# A nanobody against a DUF5611 domain-containing protein

The target is a DUF5611 domain-containing protein: MSKYLVKVRSFINGKLHEPGDEVEFVGKAGSNLELITGENAVHKEVEKEPSSEELLELDQLRDIYEEMFGERPHKNTSAKTLKEKIDERRKELGV

The starting nanobody, numbered sequentially along its chain, is: QVQLVESGGGLVQAGDSLRLSCAASGLSIGYYNMGWFRQAPGREREFVASINYLSTTSYGTDSVKGRFAISRDNAKNTMYLQMNSLKPEDTAVYYCAARLRFSSYGEYDYWGQGTQVTVSS

Predicted structure:
Amino acid sequence: MSKYLVKVRSFINGKLHEPGDEVEFVGKAGSNLELITGENAVHKEVEKEPSSEELLELDQLRDIYEEMFGERPHKNTSAKTLKEKIDERRKELGV
Amino acid sequence: QVQLVESGGGLVQAGDSLRLSCAASGLSIGYYNMGWFRQAPGREREFVASINYLSTTSYGTDSVKGRFAISRDNAKNTMYLQMNSLKPEDTAVYYCAARLRFSSYGEYDYWGQGTQVTVSS
């Protein structure tokens, strides 16, 4: 049984856990858990953090989306998805 | 890292045409307000033309309007300034620039290094 660090608020083994909790878990760990100990333990690969330029462009795309659609995009909508939706709308408008 | 690189400047005679290019990396120009500015020696930087993400264009002065045309090619991530009927007073360093929507009021956030345009009489 491997010990993991909880990275985000998660429901694990029938209990709610907060970031910073340590839990023992059997099974395939998701991105919400970081392996601490175990035989042949390795840290899970952490997703690459976006650059400051990527974050600024994401905010730019969110602002454009809001102007075109009249509402803020969902906070988890990717830059790729925002571009696709904006481009589709631009095609409809002939711009 | 955002980079804007101008090209296409040079020495021409009055009445000639030039097309300037602004190649961008680190941003997708189709989602920004893009602009051209120019600065002649001893003068303040002057707005020339802009194009927004809806392809709406604006031009600085009446003498530029009708002679210059801003455009872009999103697939090449490049903005253009077509300059026709060039005059000696068009002599300047030309800069391309990009503006973020959440940036300081009215200011452009990214600038190229400039390309020299010289129009001889």

All structures and effects on binding described here are a model's predictions, not measurements.

## CDR3 and the target's acidic side chains

Round 1 makes F102R in CDR3, which is predicted to strengthen binding. Phe102 lies against target Leu56 and Asp59, whereas arginine only grazes target Asp59 and Asp63. A positive charge probably suits this acidic surface better than an aromatic ring, even with less packing. The variant becomes the parent, the design on which further substitutions are made.

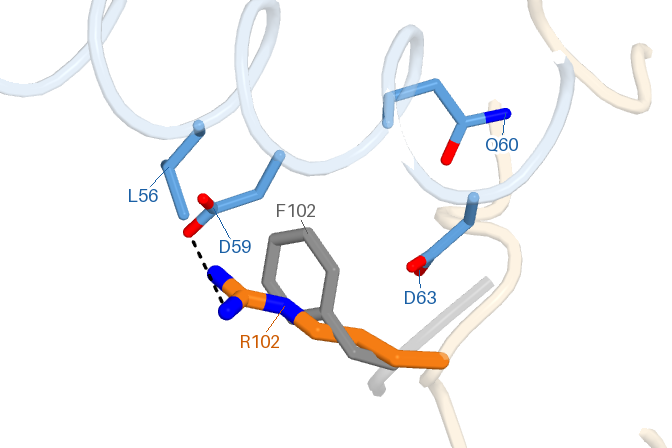
F102R near target Leu56, Asp59, Gln60 and Asp63, with the old side chain gray, the new one orange and target residues blue. In every panel, a dashed line is a polar contact in that particular model; the description keeps to bonds found in a majority of the models.

Round 2 pairs G26N in CDR1 with R99Q in CDR3, and the calculation favors the pair. Asn26 rests against target Glu53, which glycine hardly reaches, although binder Val2 loses its backbone hydrogen bond to that residue. Gln99 brushes target Gln60, where Arg99 has no lasting contact. Either substitution could be responsible, and both are carried forward.

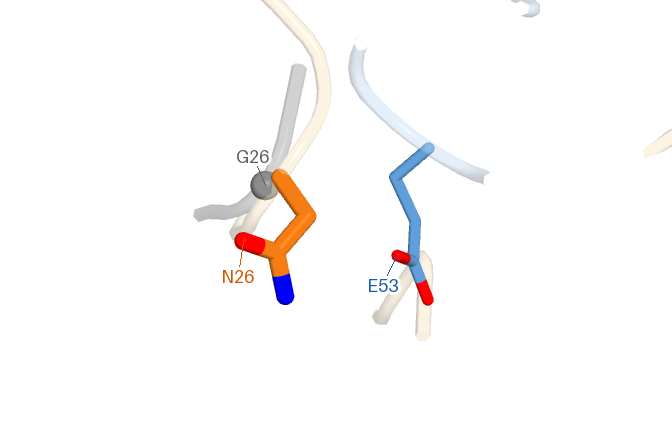
G26N beside target Glu53.

## The loops against the target's helices

Round 3 combines the reversion N26G with Y53W in CDR2, and is favored by the calculation. Gly26 gives up the packing on target Glu53. Like tyrosine, binder Trp53 covers target Ile64 and Met68 and makes a backbone hydrogen bond to Arg90, but it packs against Glu67 instead of hydrogen-bonding to it. Binder Arg101 also gains contact with target Ile64. The broader ring may suit this partly nonpolar patch, though its effect is not isolated. Both substitutions enter the parent.

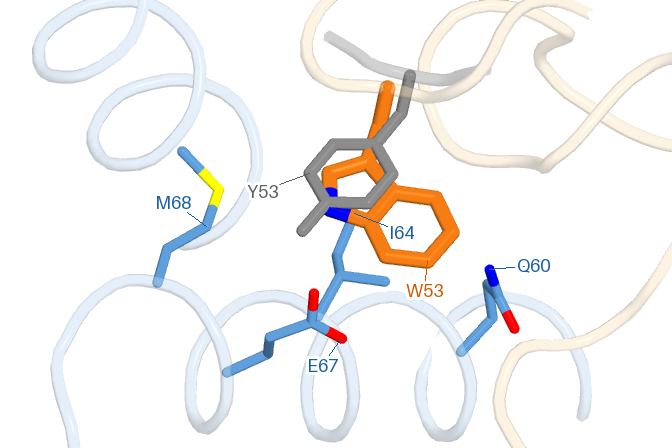
Y53W among target Gln60, Ile64, Glu67 and Met68.

In round 4, the CDR1 substitutions S28I and Y31W are predicted to weaken binding greatly. The parent's Ser28 hydrogen-bonds to target Glu57 and Lys83. Its Tyr31 nestles among target Leu61, Ile64, Lys83 and Ile86 and hydrogen-bonds to Asp87. Each substitution removes a bonding hydroxyl and adds bulk, but the model cannot place the variant reliably, so the cause is uncertain. The parent stays.

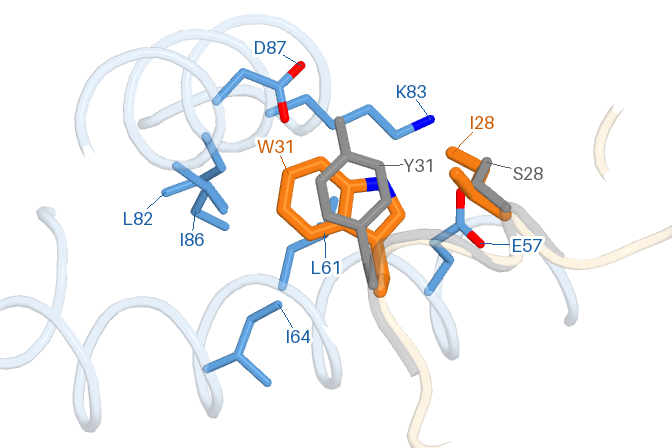
Y31W and S28I near target Glu57, Leu61, Lys83 and Asp87, with the variant laid onto the parent's pose.

Round 5 brings G26T and R102N, which are strongly disfavored and dropped. Thr26 packs against target Glu53, and Asn102 hydrogen-bonds to target Asp63, which arginine only skims. Binder Tyr110 meanwhile leaves target Leu56. Losing this packing, or the positive charge near the acidic surface, may outweigh the new contacts.

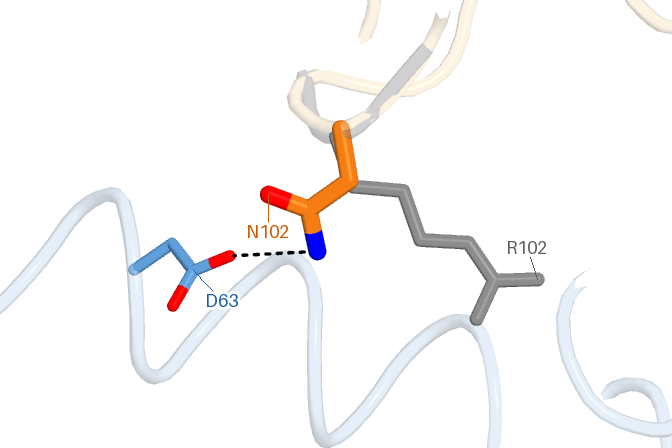
R102N beside target Asp63, with the parent laid onto the new pose.

Round 6 tests W53F alone, and predicted binding weakens. Phenylalanine keeps tryptophan's partners, but binder Tyr31 and Arg101 both lose their packing against target Ile64. The larger ring seems to help its neighbors settle around that residue, and Trp53 is retained.

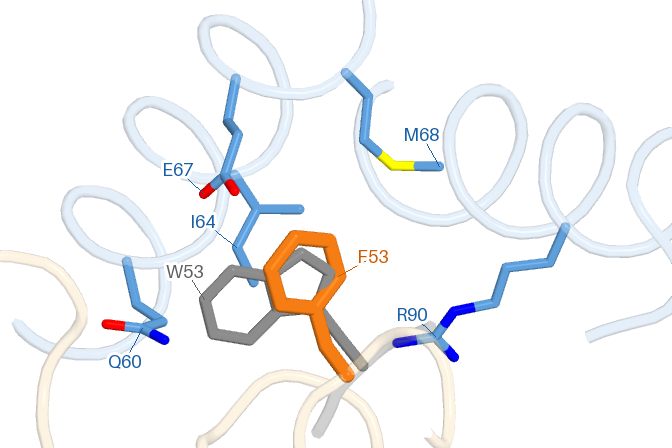
W53F among target Ile64, Glu67, Met68 and Arg90.

G26F, in round 7, leaves predicted binding about the same and is not adopted. The ring lies against target Glu53, which glycine scarcely meets. Extra contact with this charged side chain appears to be worth little.

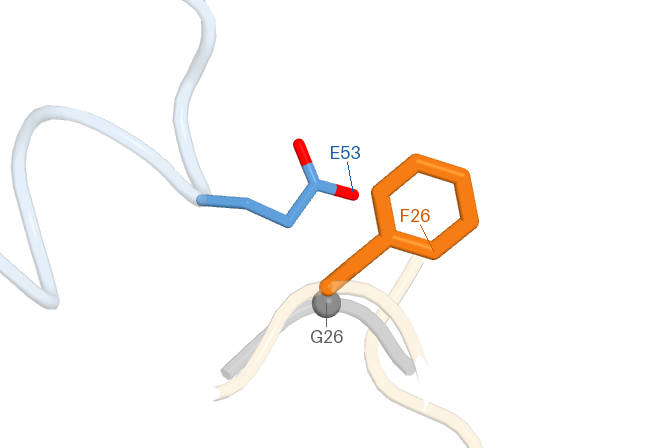
G26F beside target Glu53.

Round 8 joins Y32A in CDR1 to W53Y, and the calculation strongly disfavors the result. In the parent, Tyr32 hydrogen-bonds to target Glu57 and lies against Glu57 and Gln60. Alanine has neither the hydroxyl nor the ring for this, while Tyr53 offers target Ile64 and Met68 a smaller surface than tryptophan. No dependable structure shows how the cost divides, and neither substitution is kept.

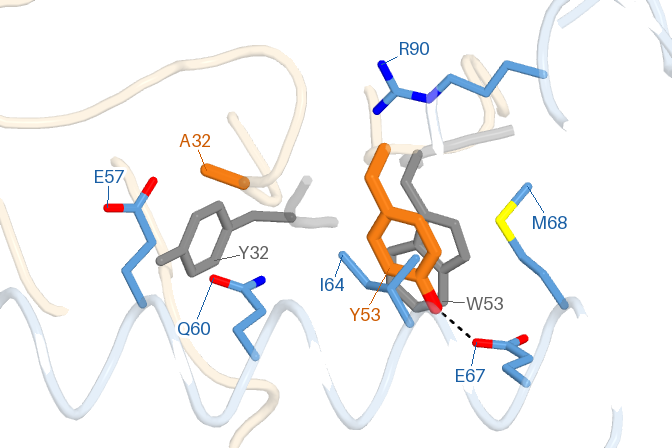
W53Y and Y32A near target Glu57, Gln60, Ile64, Glu67 and Met68.

## CDR1 and the flanking leucines

Round 9 makes S28N together with L100I in CDR3, and is predicted to weaken binding. Asn28 loses serine's hydrogen bonds to target Glu57 and Lys83, and Ile100 only brushes target Leu56, where leucine packs. Binder Gln1 and Tyr32 also lose hydrogen bonds, and Tyr31 parts from target Ile86. Modest changes of shape thus seem to unsettle residues well beyond their own sites. The parent stands.

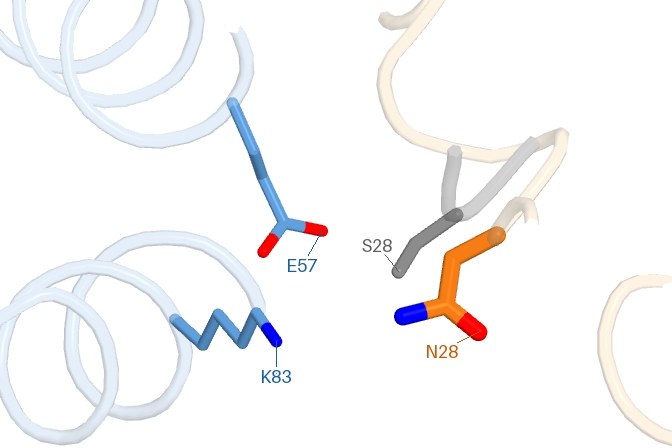
S28N near target Glu57 and Lys83.

Round 10, with L27E in CDR1 and L54I in CDR2, is heavily disfavored and set aside. The parent's Leu27 lightly touches target Glu57, and its Leu54 rests on target Met68. Glutamate might repel Glu57, and isoleucine's branch near the backbone might spoil the fit to Met68. Both ideas remain conjecture without a trustworthy model of the complex.

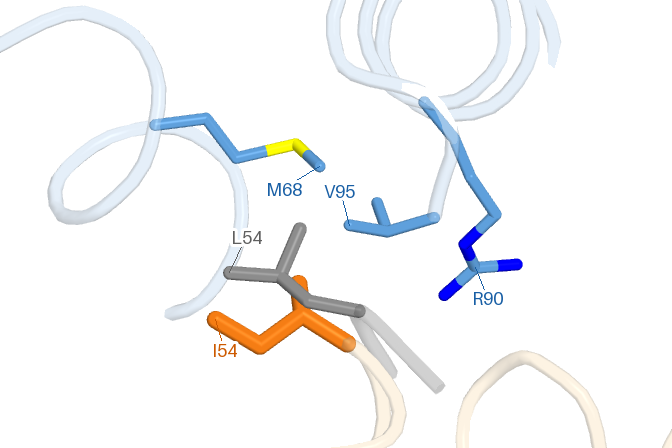
L54I near target Met68, Arg90 and Val95.

In round 11, Y31F and Y32D sharply weaken predicted binding. Phe31 lacks the hydroxyl that bonds to target Asp87, and Asp32 puts a negative charge where tyrosine bonds to target Glu57. Either could be costly, but the variant's placement is too uncertain to tell. Both tyrosines stay.

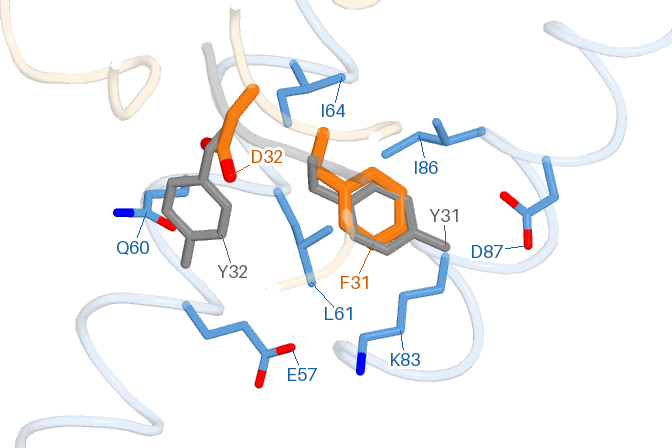
Y31F and Y32D among target Glu57, Gln60, Leu61, Lys83 and Asp87.

Round 12 combines Y31W with R102H, and the calculation disfavors it by a wide margin. Tryptophan removes the hydroxyl directed at target Asp87, while histidine, mostly neutral, gives up the positive charge near target Asp63. No reliable arrangement emerges to test either explanation, and the parent is unchanged.

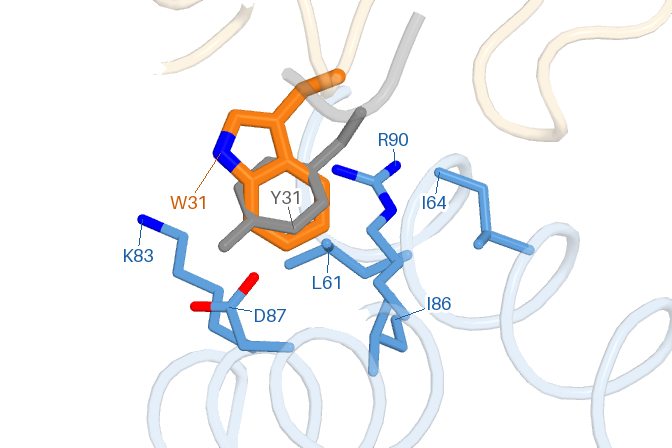
Y31W among target Leu61, Ile64, Lys83, Ile86 and Asp87.

Round 13 introduces Y31L and L100A, which are predicted to weaken binding severely. Leu31 cannot reproduce tyrosine's flat ring or its bond to target Asp87, and Ala100 is probably too short to pack against target Leu56. These are inferences from the parent, since the variant cannot be positioned with confidence. It is discarded.

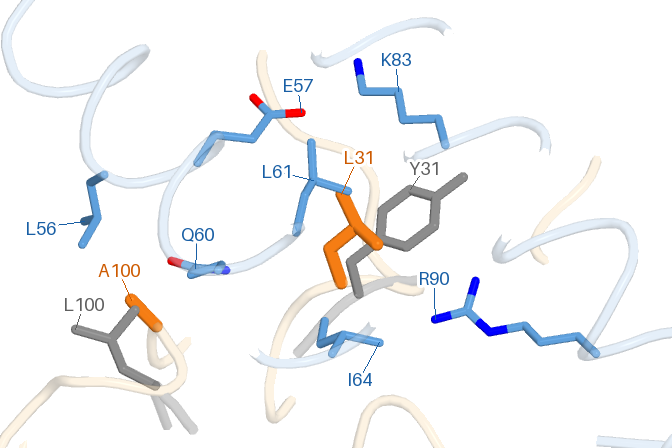
Y31L and L100A near target Leu56, Gln60, Leu61, Ile64 and Lys83.

In round 14, S28D and L54S are strongly disfavored and likewise dropped. Asp28 would bring a negative charge to serine's partner, target Glu57, and Ser54 would take nonpolar surface away from target Met68. The binding geometry is unresolved, so repulsion and lost packing both remain possible causes.

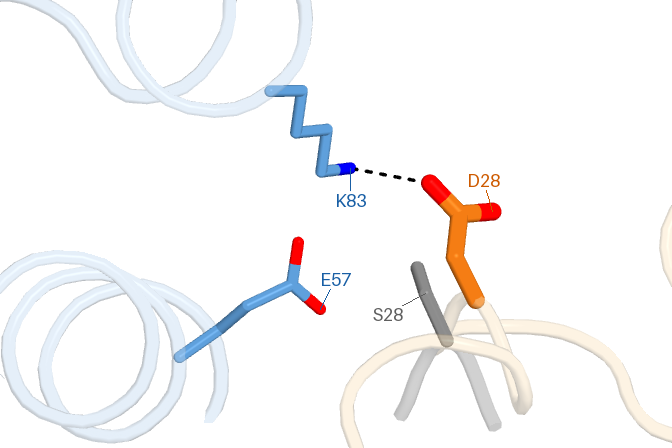
S28D near target Glu57 and Lys83.

## Polar contacts around target Glu57, Asp87 and Arg90

Round 15 pairs S28T with E107Y in CDR3, and predicted binding is essentially unchanged. Threonine keeps the backbone and side-chain hydrogen bonds to target Glu57 but not the bond to Lys83, suggesting that Glu57 is the more important partner. Binder position 107 has no lasting target contact before or after. The parent is retained.

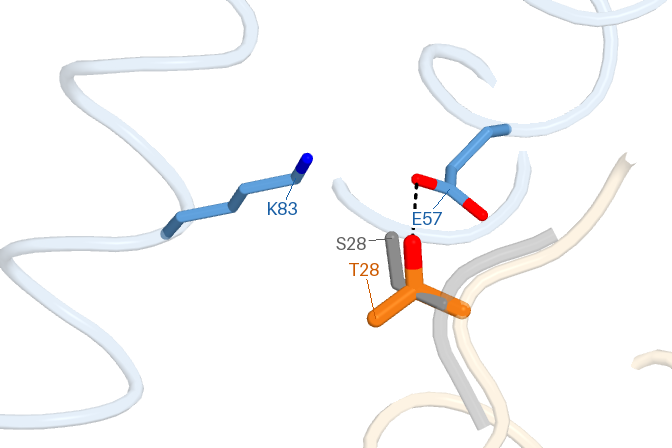
S28T near target Glu57 and Lys83.

Round 16 combines G30E in CDR1 with E107Y, and is predicted to strengthen binding. Where glycine only grazes target Arg90, Glu30 forms a salt bridge with it, despite coming close to the like charge of target Asp87. Binder Ser28 loses its bond to target Lys83, and binder Tyr31 and Tyr32 shed some packing. Tyr107 still has no steady contact and brings no evident gain in round 15, so the salt bridge is the likelier cause, though it is not tested alone. Both substitutions pass into the parent.

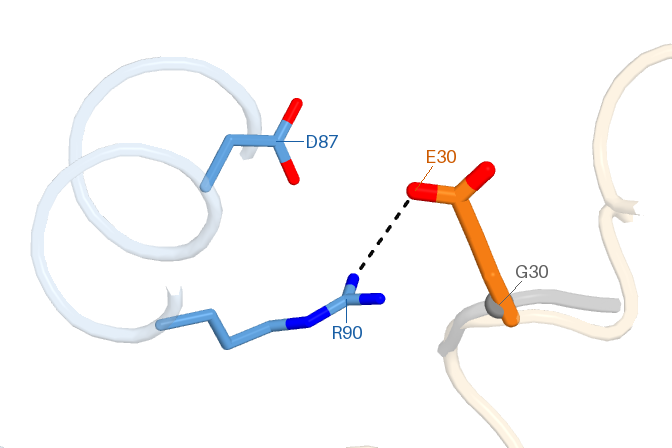
G30E near target Asp87 and Arg90.

Round 17 makes L27F and S28A, which the calculation strongly disfavors. Neither new residue stays in contact with the target. Target Glu57 loses its hydrogen bonds to binder Ser28 and Tyr32, and binder Gln1 lets go of target Glu53. New contacts from binder Trp53, Arg101 and Arg102 apparently cannot compensate for this loosening, and the pair is dropped.

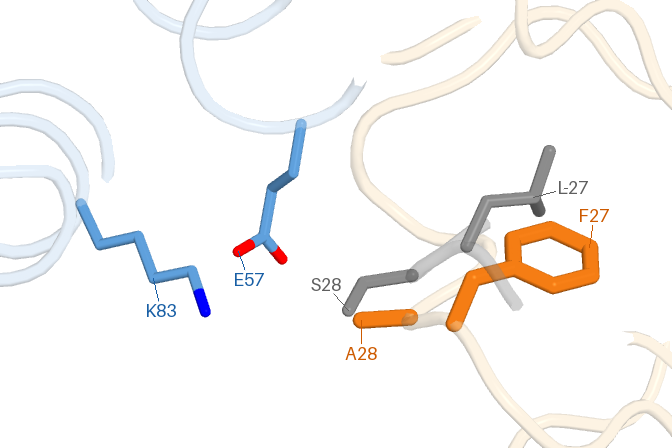
S28A and L27F near target Glu57 and Lys83.

In round 18, L27I and L100R are neither favored nor disfavored. Ile27 skims target Glu57 as leucine does, and Arg100 trades close packing for light contact with target Leu56, Asp59 and Gln60. Binder Ser28 and Tyr32 lose side-chain bonds to target Glu57, and Tyr110 leaves target Leu56. A new bond from binder Trp53 to target Glu67, or the positive charge near Asp59, may offset these losses. The parent stays.

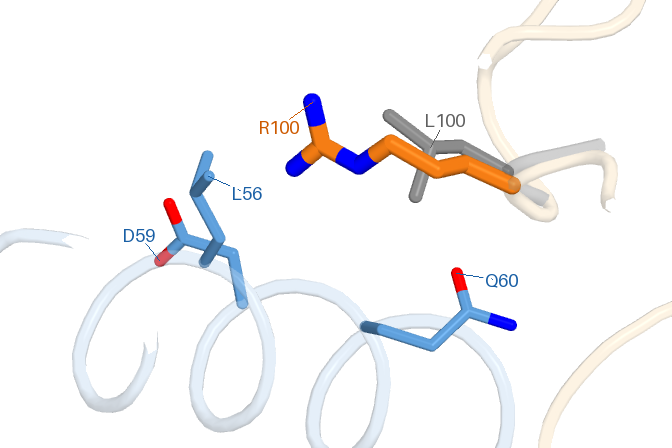
L100R near target Leu56, Asp59 and Gln60.

Round 19 tests Y31W alone, and it is predicted to weaken binding greatly. Tryptophan keeps the backbone bond to target Gln60 and the packing on Leu61, Ile64, Lys83 and Ile86, and even reaches Arg90, but it makes no hydrogen bond to Asp87. Binder Ser28 loses its backbone bond to target Glu57, and Tyr32 its bond to the same residue. The site appears to need tyrosine's size and hydroxyl, with a larger ring disturbing the rest of CDR1. Tyr31 is kept.

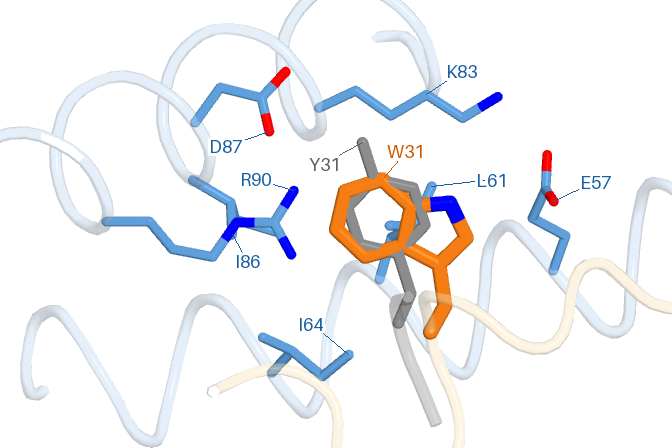
Y31W among target Glu57, Leu61, Ile64, Ile86, Asp87 and Arg90.

## The interface as a whole

The best design is that of round 16, which carries G30E, Y53W, R99Q, F102R and E107Y. The calculation strongly favors it over the starting nanobody and models its interface with confidence.

Its sequence is: QVQLVESGGGLVQAGDSLRLSCAASGLSIEYYNMGWFRQAPGREREFVASINWLSTTSYGTDSVKGRFAISRDNAKNTMYLQMNSLKPEDTAVYYCAAQLRRSSYGYYDYWGQGTQVTVSS

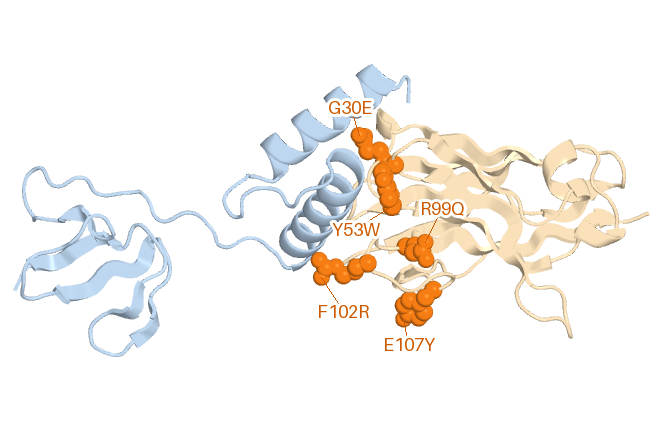
The final complex, with the target pale blue, the binder pale orange and side chains that differ from the start as orange spheres.

The predictions favor a binder that lays aromatic rings around target Ile64 and pairs with the surrounding charges. In CDR1, they prefer tyrosine at 31, which combines packing with a hydrogen bond to target Asp87. Tyrosine at 32 and a small hydroxyl side chain at 28, serine or threonine, engage target Glu57. In CDR2, tryptophan at 53 is preferred to phenylalanine. Binder Leu54 and Leu100 cover target Met68 and Leu56, although neither is varied alone.

Among charges, the favored designs have arginine at binder position 102 and, in the best, glutamate at 30. In the final model these form salt bridges with target Asp63 and Arg90 respectively, while the unchanged binder Arg101 pairs with target Glu67.

The predictions argue against enlarging binder position 31, and find no benefit in a bulky ring at 26. Paired substitutions also caution against removing the hydroxyl at 28, 31 or 32, placing acidic residues near target Glu57, or giving up the positive charge at 102.